A surface made of short stretches of helix and loop, with several glutamates and few large hydrophobic side chains, poses an awkward chemical problem. Its charges and backbone groups are already well solvated, and a binder has to make up for the water it displaces. That was the situation at this site on a DUF4440 domain-containing protein from Verrucomicrobiota, and the binder was a nanobody. The structures and the binding outcomes described here were all computed, not measured.

Target sequence: MFGKQLFKDKYNKMTGYTQPTLWCNELNAGNLEPLLECYSNDAILFATFKAEPITTPQGIRDYFTAFLAREEAGVKFDESTTIQHDISENVYSCNGLYEFFYCENEELIRHAARFTFIVEVDHKHLIRHHHSSIIPT

Starting nanobody: EVQLVESGGGVVQPGGSLRLSCVASRIASIYSAKAWYRQTPGNQRDWLATILFNGVAGYADSVKGRFTVSRDNAKNTVYLQMNSLRPEDTALYYCRDRAYNYWGQGTLVTVSS

Modelled complex:
Amino acid sequence: MFGKQLFKDKYNKMTGYTQPTLWCNELNAGNLEPLLECYSNDAILFATFKAEPITTPQGIRDYFTAFLAREEAGVKFDESTTIQHDISENVYSCNGLYEFFYCENEELIRHAARFTFIVEVDHKHLIRHHHSSIIPT
Amino acid sequence: EVQLVESGGGVVQPGGSLRLSCVASRIASIYSAKAWYRQTPGNQRDWLATILFNGVAGYADSVKGRFTVSRDNAKNTVYLQMNSLRPEDTALYYCRDRAYNYWGQGTLVTVSS
């Protein structure tokens, strides 16, 4: 695939992963507006800490506003588990494990979770679908 | 890089009020969450509040109802309004920028009779 090979080479040389790398950086900086801009207007979010899917931009905003207002809230990706799957020339998924964390009553709280991002390729790399679930115990 | 300058500390009697300011010198940090911490002698830094770009804030239980964090995005400035001050609020107060994990120099608040 000539076009796919050129895109892959260019992408790998510049950033590694466009998503979820951008999403991760914005979340860990507490950059609410840039984080929300990672999502398409029609994105679906199955959030780690909410049972029901979130299907509106305002719902996604409310979810991350609450999370980011916590003490030291962030995420750590296990990059050794991250797998990109090219679905088409314009769509890829990123899959793997990460851990959400925040402090509560001076204690670091960690929540290990599994993620899938479905991303539309163009110069924006918008997230159309994000699933995050707690790892079974 | 990002520089944070806290100000507004001073000496105040119990029950008094102070407003602290934190001015960020770099426009690139305007979207980042900012947080206030304090440190008393012999103790670790305690988180007080976090404020997001849209003005939504979270507070430690120890200061809820007495302290209010706010921001003026046009001035790239964050404030901590401290009311009903107590001697145990005596501390060095720090501002932090989440994007760069940078601490300011701190501003001293002394509450004494």

Numbering is sequential along each chain and follows no antibody scheme. At the start, the nanobody's CDR1 lay along target residues A29 to P34, while CDR2 reached L32, E33, T65 and L68. CDR3 met target N28, A29, E72 and A73, and framework residues Y37 and W47 contacted target E72 and E71, respectively.

Trial 1 made the CDR1 mutation S32->G, which was predicted to impair binding. Binder S32 had formed a backbone hydrogen bond with target N31, and the glycine variant could not be placed reliably on the target. Glycine can make the same bond, so the cost may have come from a more flexible loop. The starting nanobody remained the best design so far.

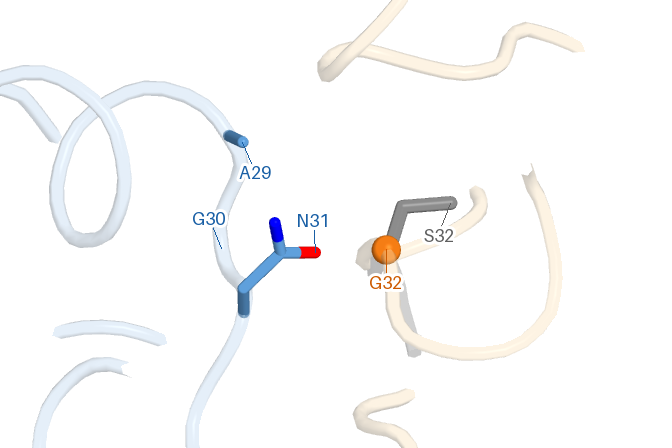
Binder S32->G beside target A29, G30 and N31, with the old side chain in gray, the new one in orange and target residues in blue. Dashes in these pictures mark polar contacts in a single prediction; the text follows the consensus of the predictions, so the two can differ.

In trial 2, F53->D in CDR2 was predicted to destabilize the complex, and it was dropped. The phenylalanine had rested against target E33, whereas the aspartate variant had no dependable binding geometry. Losing the ring and bringing a negative charge near a glutamate were both possible costs in this sequence, but there were no new contacts to check that against.

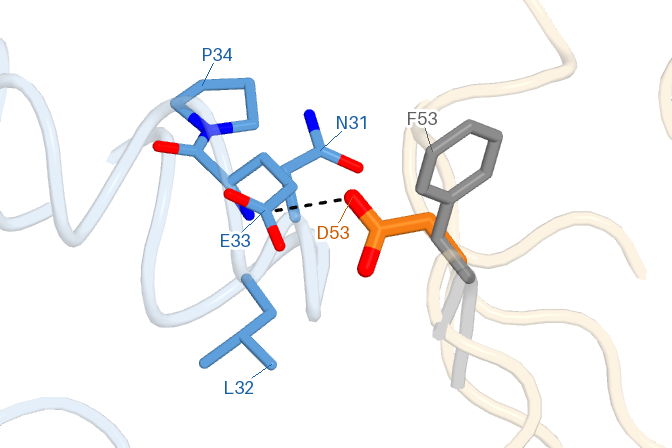
Binder F53->D with target N31, L32, E33 and P34.

Trial 3 tried G58->I, also in CDR2, and the variant was predicted to bind far more weakly. The glycine had only grazed target A69, and with isoleucine no convincing complex emerged. A position with so little contact can still matter, perhaps because a side chain would crowd the interface or disturb the local backbone. Glycine stayed.

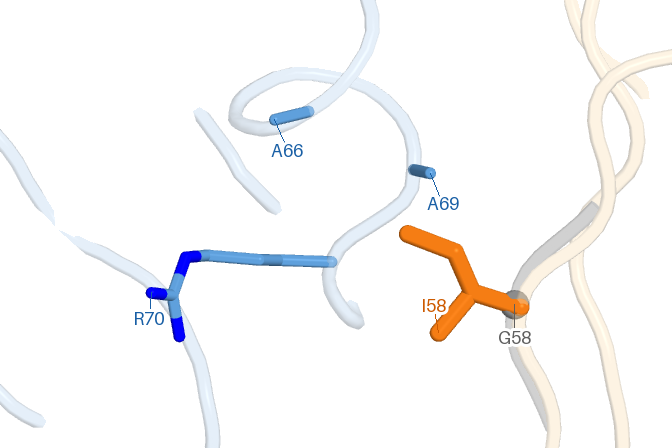
Binder G58->I, overlaid on the earlier design's pose, near target A66, A69 and R70.

The CDR1 mutation in trial 4, Y31->T, was predicted to improve binding greatly. The tyrosine had leaned on target N31 and P34. Threonine kept the contact with P34 and formed a hydrogen bond to N31, which suggests that a short polar side chain suited this amide better than a large ring did. Elsewhere, binder Y37 gained packing against target E72, and binder N54 lost its contact with target L32. The T31 variant became the best design so far.

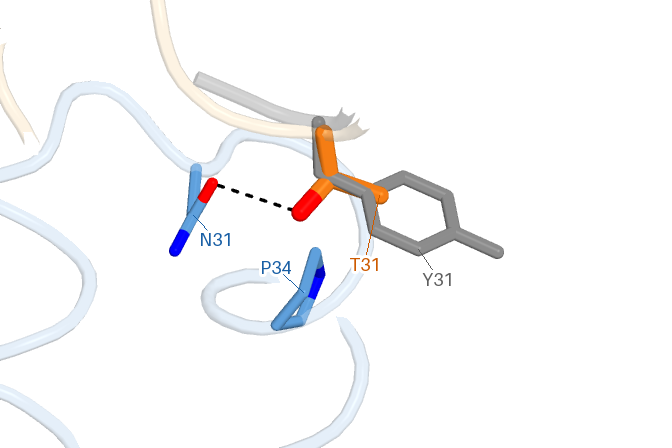
Binder Y31->T next to target N31 and P34.

With L52->N in trial 5, the complex was predicted to be much less stable, so leucine was kept. This CDR2 residue had been nestled against target T65 and L68, and the asparagine variant found no trustworthy position on the target. Asparagine is similar in size but polar, and its amide was probably a poor replacement on one of the site's few nonpolar patches.

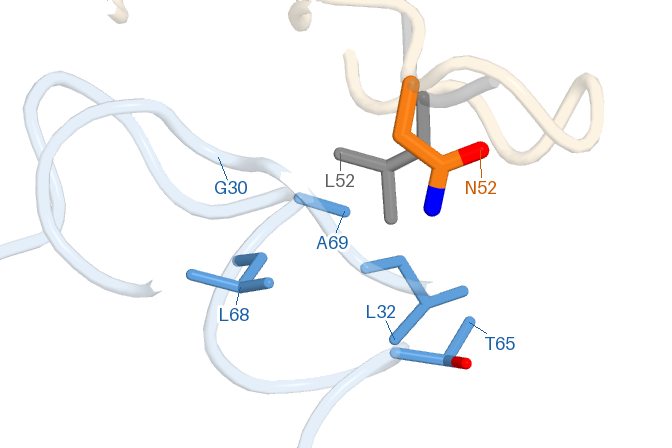
Binder L52->N, overlaid on the earlier design's pose, with target G30, L32, T65, L68 and A69.

Trial 6 introduced R96->N in CDR3 and was predicted to weaken binding. The arginine had formed a salt bridge with target E72, while the asparagine made no consistent contact with the target. Being both shorter and neutral, it presumably could neither reach the carboxylate nor balance its charge. The mutation was discarded.

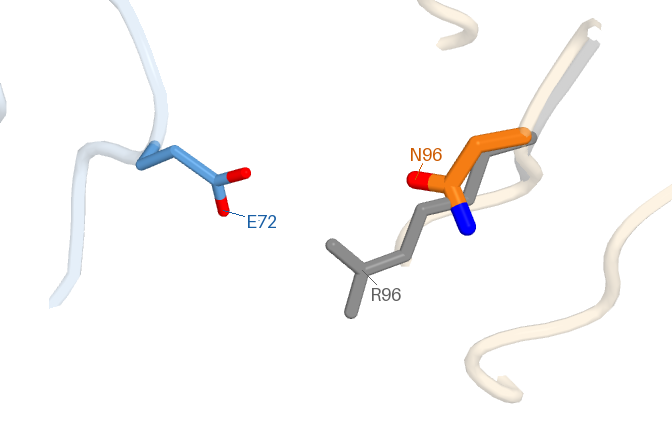
Binder R96->N opposite target E72.

Trial 7 returned to S32->G, now alongside T31, and the variant was predicted to bind more weakly than the best design so far. Glycine retained the backbone hydrogen bond to target N31. Binder A99 gained contact with target A29, while binder Y37 lost its packing against target E72. These small shifts did not clearly explain the result, though a looser CDR1 would fit both glycine trials. Serine was retained.

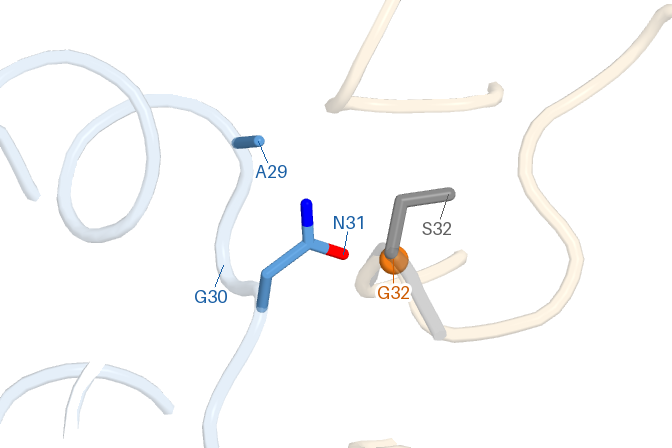
Binder S32->G in the T31 design, with target A29, G30 and N31.

In trial 8, the CDR3 mutation R98->P was predicted to impair binding severely and was not kept. The arginine had hydrogen-bonded to the backbone of target N28 and A73 while lying against A29 and E72. No credible arrangement was found for the proline variant. Proline has no hydrogen-bond donors and restricts the backbone, and either property could have hurt.

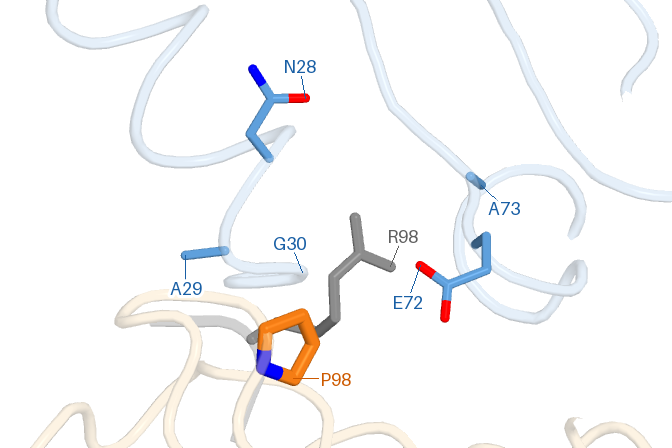
Binder R98->P, overlaid on the earlier design's pose, among target N28, A29, G30, E72 and A73.

F53->Y, in trial 9, was predicted to leave binding about unchanged. Phenylalanine had sat against target E33, whereas tyrosine only brushed it, and binder Y37 lost its packing against target E72. The added hydroxyl apparently found nothing useful to do, and the best design so far kept its phenylalanine.

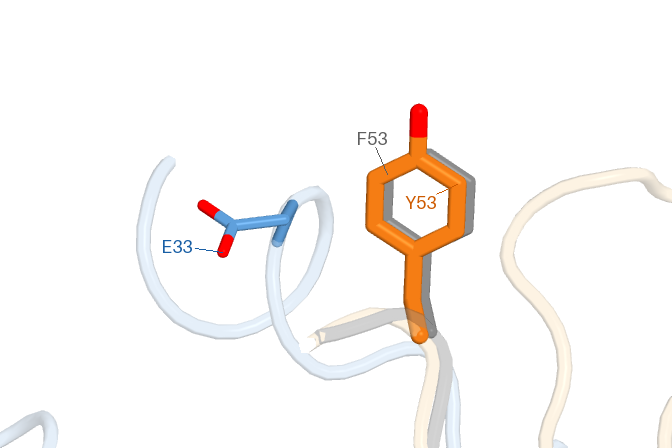
Binder F53->Y beside target E33.

Trial 10 made F53->D in the T31 design, and this variant was predicted to bind far more tightly. Where the ring had simply touched target E33, aspartate hydrogen-bonded to the backbone of target L32 and E33 and fitted against both residues. A carboxylate is a good acceptor for backbone NH groups, and those bonds plausibly outweighed the like charge of E33 nearby.

The rest of the interface shifted too. Binder S32 gained contact with target A29, binder R96 with E72, and binder R98 with N28. Binder Y37 lost its packing against target E72, and R98 gave up its hydrogen bonds to the backbone of target N28 and A73, bonding instead to that of L68 and R70. The same mutation had been unfavorable in trial 2, when the binder still carried Y31, so its value depended on position 31. One possibility is that the smaller threonine let CDR2 settle into a position where aspartate could reach the backbone. The design with T31 and D53 became the best so far.

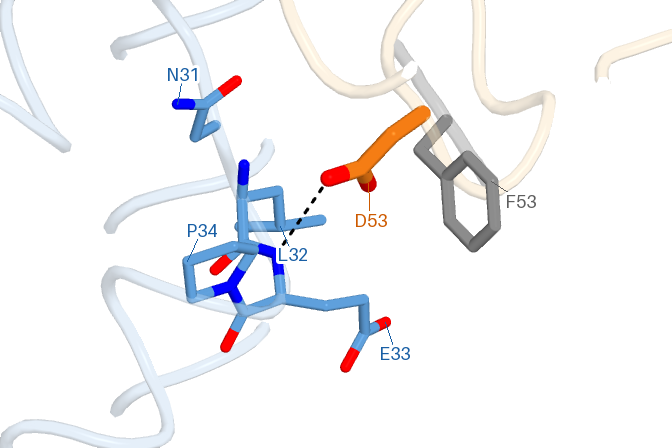
Binder F53->D in the T31 design, with target N31, L32, E33 and P34.

Trial 11 placed A33->Q in CDR1, which was predicted to destabilize the complex greatly. The alanine had made a backbone-to-backbone hydrogen bond with target A29 and sat against target G30, and the glutamine variant could not be docked with any certainty. Main chains that approach this closely probably leave little room for a long side chain. Alanine stayed.

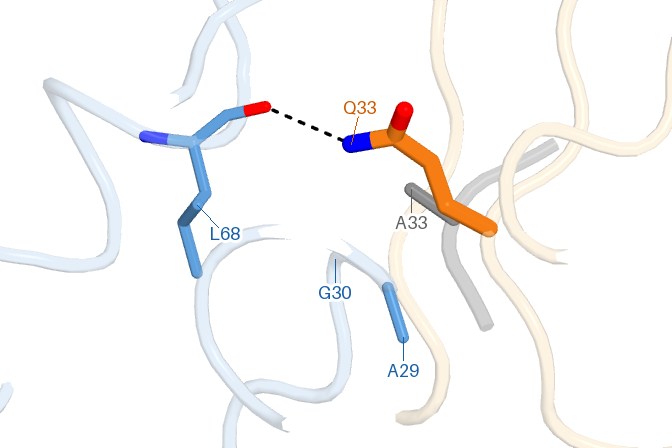
Binder A33->Q near target A29, G30 and L68.

The conservative mutation R98->K in trial 12 was predicted to impair binding and was set aside. Arginine had contacted target N28, A29 and E72 and hydrogen-bonded to the backbone of L68 and R70. Lysine kept only the A29 contact and bonded to the backbone of A73 instead. Binder T50 also lost contact with target A69, and binder R96 lost its packing against E72. Positive charge alone was evidently not enough, perhaps because the broad, flat guanidinium can bridge backbone carbonyls in a way that lysine's amine cannot.

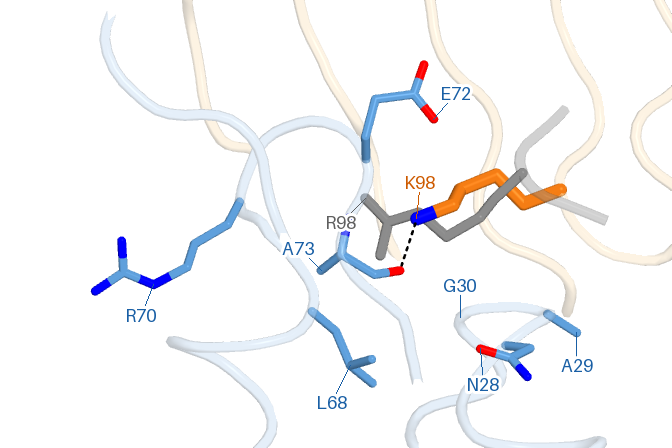
Binder R98->K with target N28, A29, G30, L68, R70, E72 and A73.

For D53->L in trial 13, binding was predicted to be much weaker, and aspartate was retained. Leucine could not supply the hydrogen bonds to the backbone of target L32 and E33, and the variant had no well-defined placement. Removing the like charge near E33 did not compensate, which supported the idea that those bonds mattered once T31 was present.

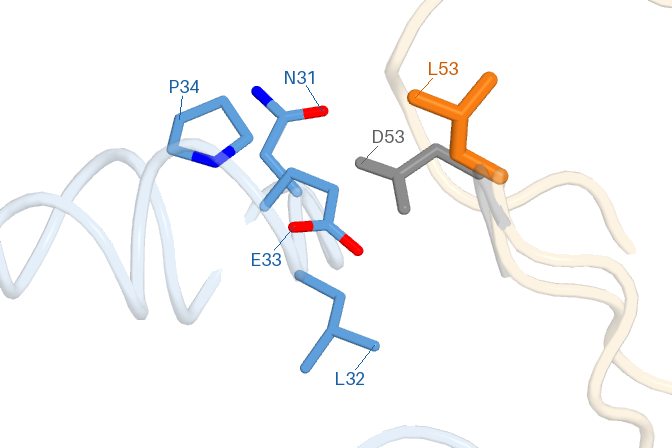
Binder D53->L beside target N31, L32, E33 and P34.

Trial 14 tested G58->S, which was predicted to impair binding greatly. Glycine had again been only just in contact with target A69, and the serine variant yielded no reliable complex. Since serine is small and polar, the bulk and greasiness of isoleucine could not be the whole problem at this position. The mutation was dropped.

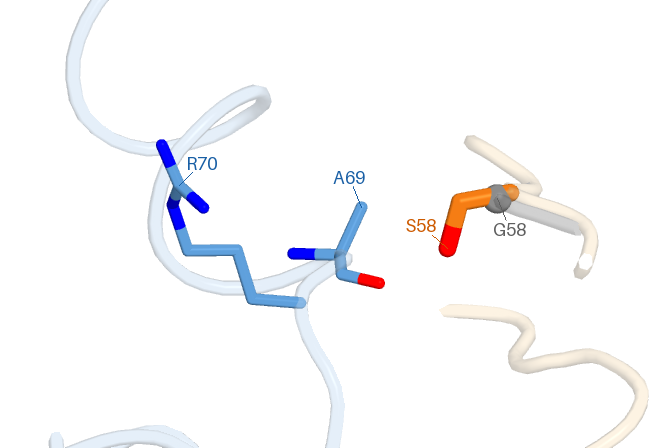
Binder G58->S, overlaid on the earlier design's pose, near target A69 and R70.

G58->K followed in trial 15, with a large predicted loss of complex stability, so glycine was again kept. In place of the faint contact with target A69, there was no dependable interface to inspect. Hydrophobic, polar and charged replacements had now fared alike, pointing to a need for glycine's tiny size or its backbone freedom. The contacts did not distinguish between the two.

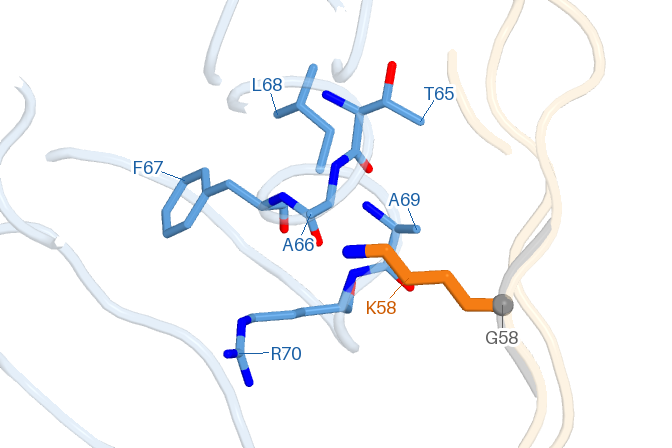
Binder G58->K, overlaid on the earlier design's pose, along target T65 to R70.

In trial 16, R98->N was predicted to weaken binding sharply and was rejected. The variant's position on the target was uncertain. Asparagine can donate hydrogen bonds, but it is uncharged and was probably too short to span target N28, A29 and E72 while reaching the backbone of L68 and R70. That would also explain why lysine, long and positive, had cost less.

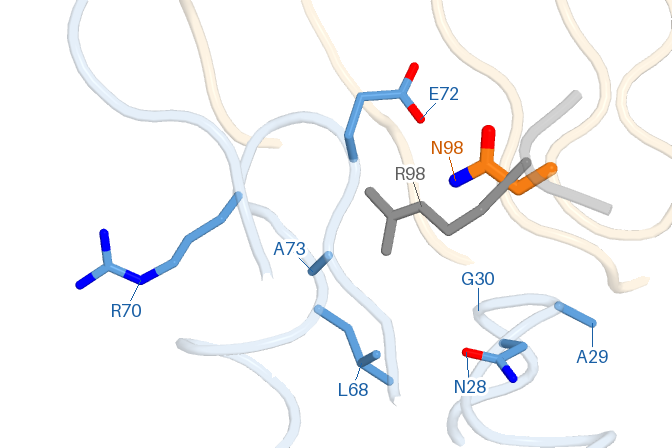
Binder R98->N among target N28, A29, G30, L68, R70, E72 and A73.

The S32->I variant of trial 17 was predicted to bind far more weakly, and serine stayed. Serine had been touching target A29 as well as making its backbone hydrogen bond to N31, while isoleucine gave no convincing bound arrangement. Together with the glycine results, this suggested a snug position that benefits from a small side chain but cannot hold a bulky, branched one.

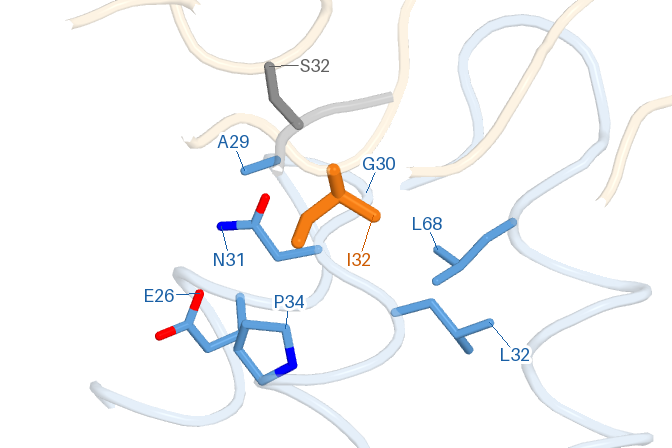
Binder S32->I, overlaid on the earlier design's pose, with nearby target residues including A29, G30, N31 and L32.

Trial 18 made L52->T, which was predicted to destabilize the complex severely and was not carried forward. In the best design so far, leucine covered target T65, L68 and A69, and the threonine variant could not be positioned with confidence. Like asparagine, threonine offers less nonpolar surface than leucine, so it probably covered this patch poorly.

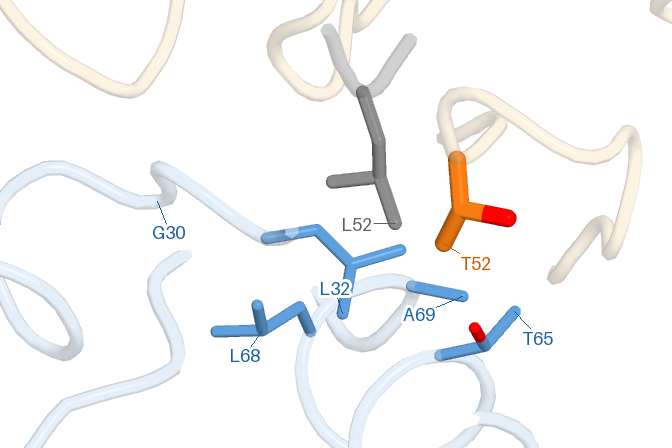
Binder L52->T with target G30, L32, T65, L68 and A69.

The best design overall was the one from trial 10, carrying Y31->T and F53->D. It was predicted to bind far more tightly than the starting nanobody, and its interface was modelled with confidence.

Final nanobody: EVQLVESGGGVVQPGGSLRLSCVASRIASITSAKAWYRQTPGNQRDWLATILDNGVAGYADSVKGRFTVSRDNAKNTVYLQMNSLRPEDTALYYCRDRAYNYWGQGTLVTVSS

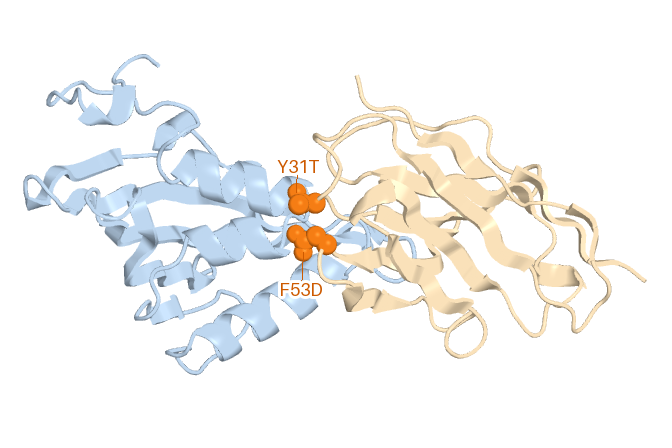
The final complex, with the target in pale blue, the binder in pale orange and the side chains that differ from the start as orange spheres.

For this target, the predictions favored a compact CDR1 lying close to the backbone, with binder T31 hydrogen-bonding to target N31 and small S32 and A33 against target A29 to N31. In CDR2, they favored leucine at 52 on the patch formed by target T65, L68 and A69, and glycine at 58. Aspartate at 53 was favored for bonding to the backbone of target L32 and E33, but only in combination with T31. In CDR3, arginine was preferred both at 96, for the salt bridge to target E72, and at 98, for its reach and backbone hydrogen bonds. Framework Y37 and W47 contacted the target's E71 and E72 region, and binder D46 remained near the like charge of target E106, but none of these was varied.

The choices the predictions disfavored were bulky side chains at binder positions 32 and 33, glycine at 32, polar replacements at 52, leucine in place of D53, any tested side chain at 58, and shortening either CDR3 arginine, even to lysine at 98.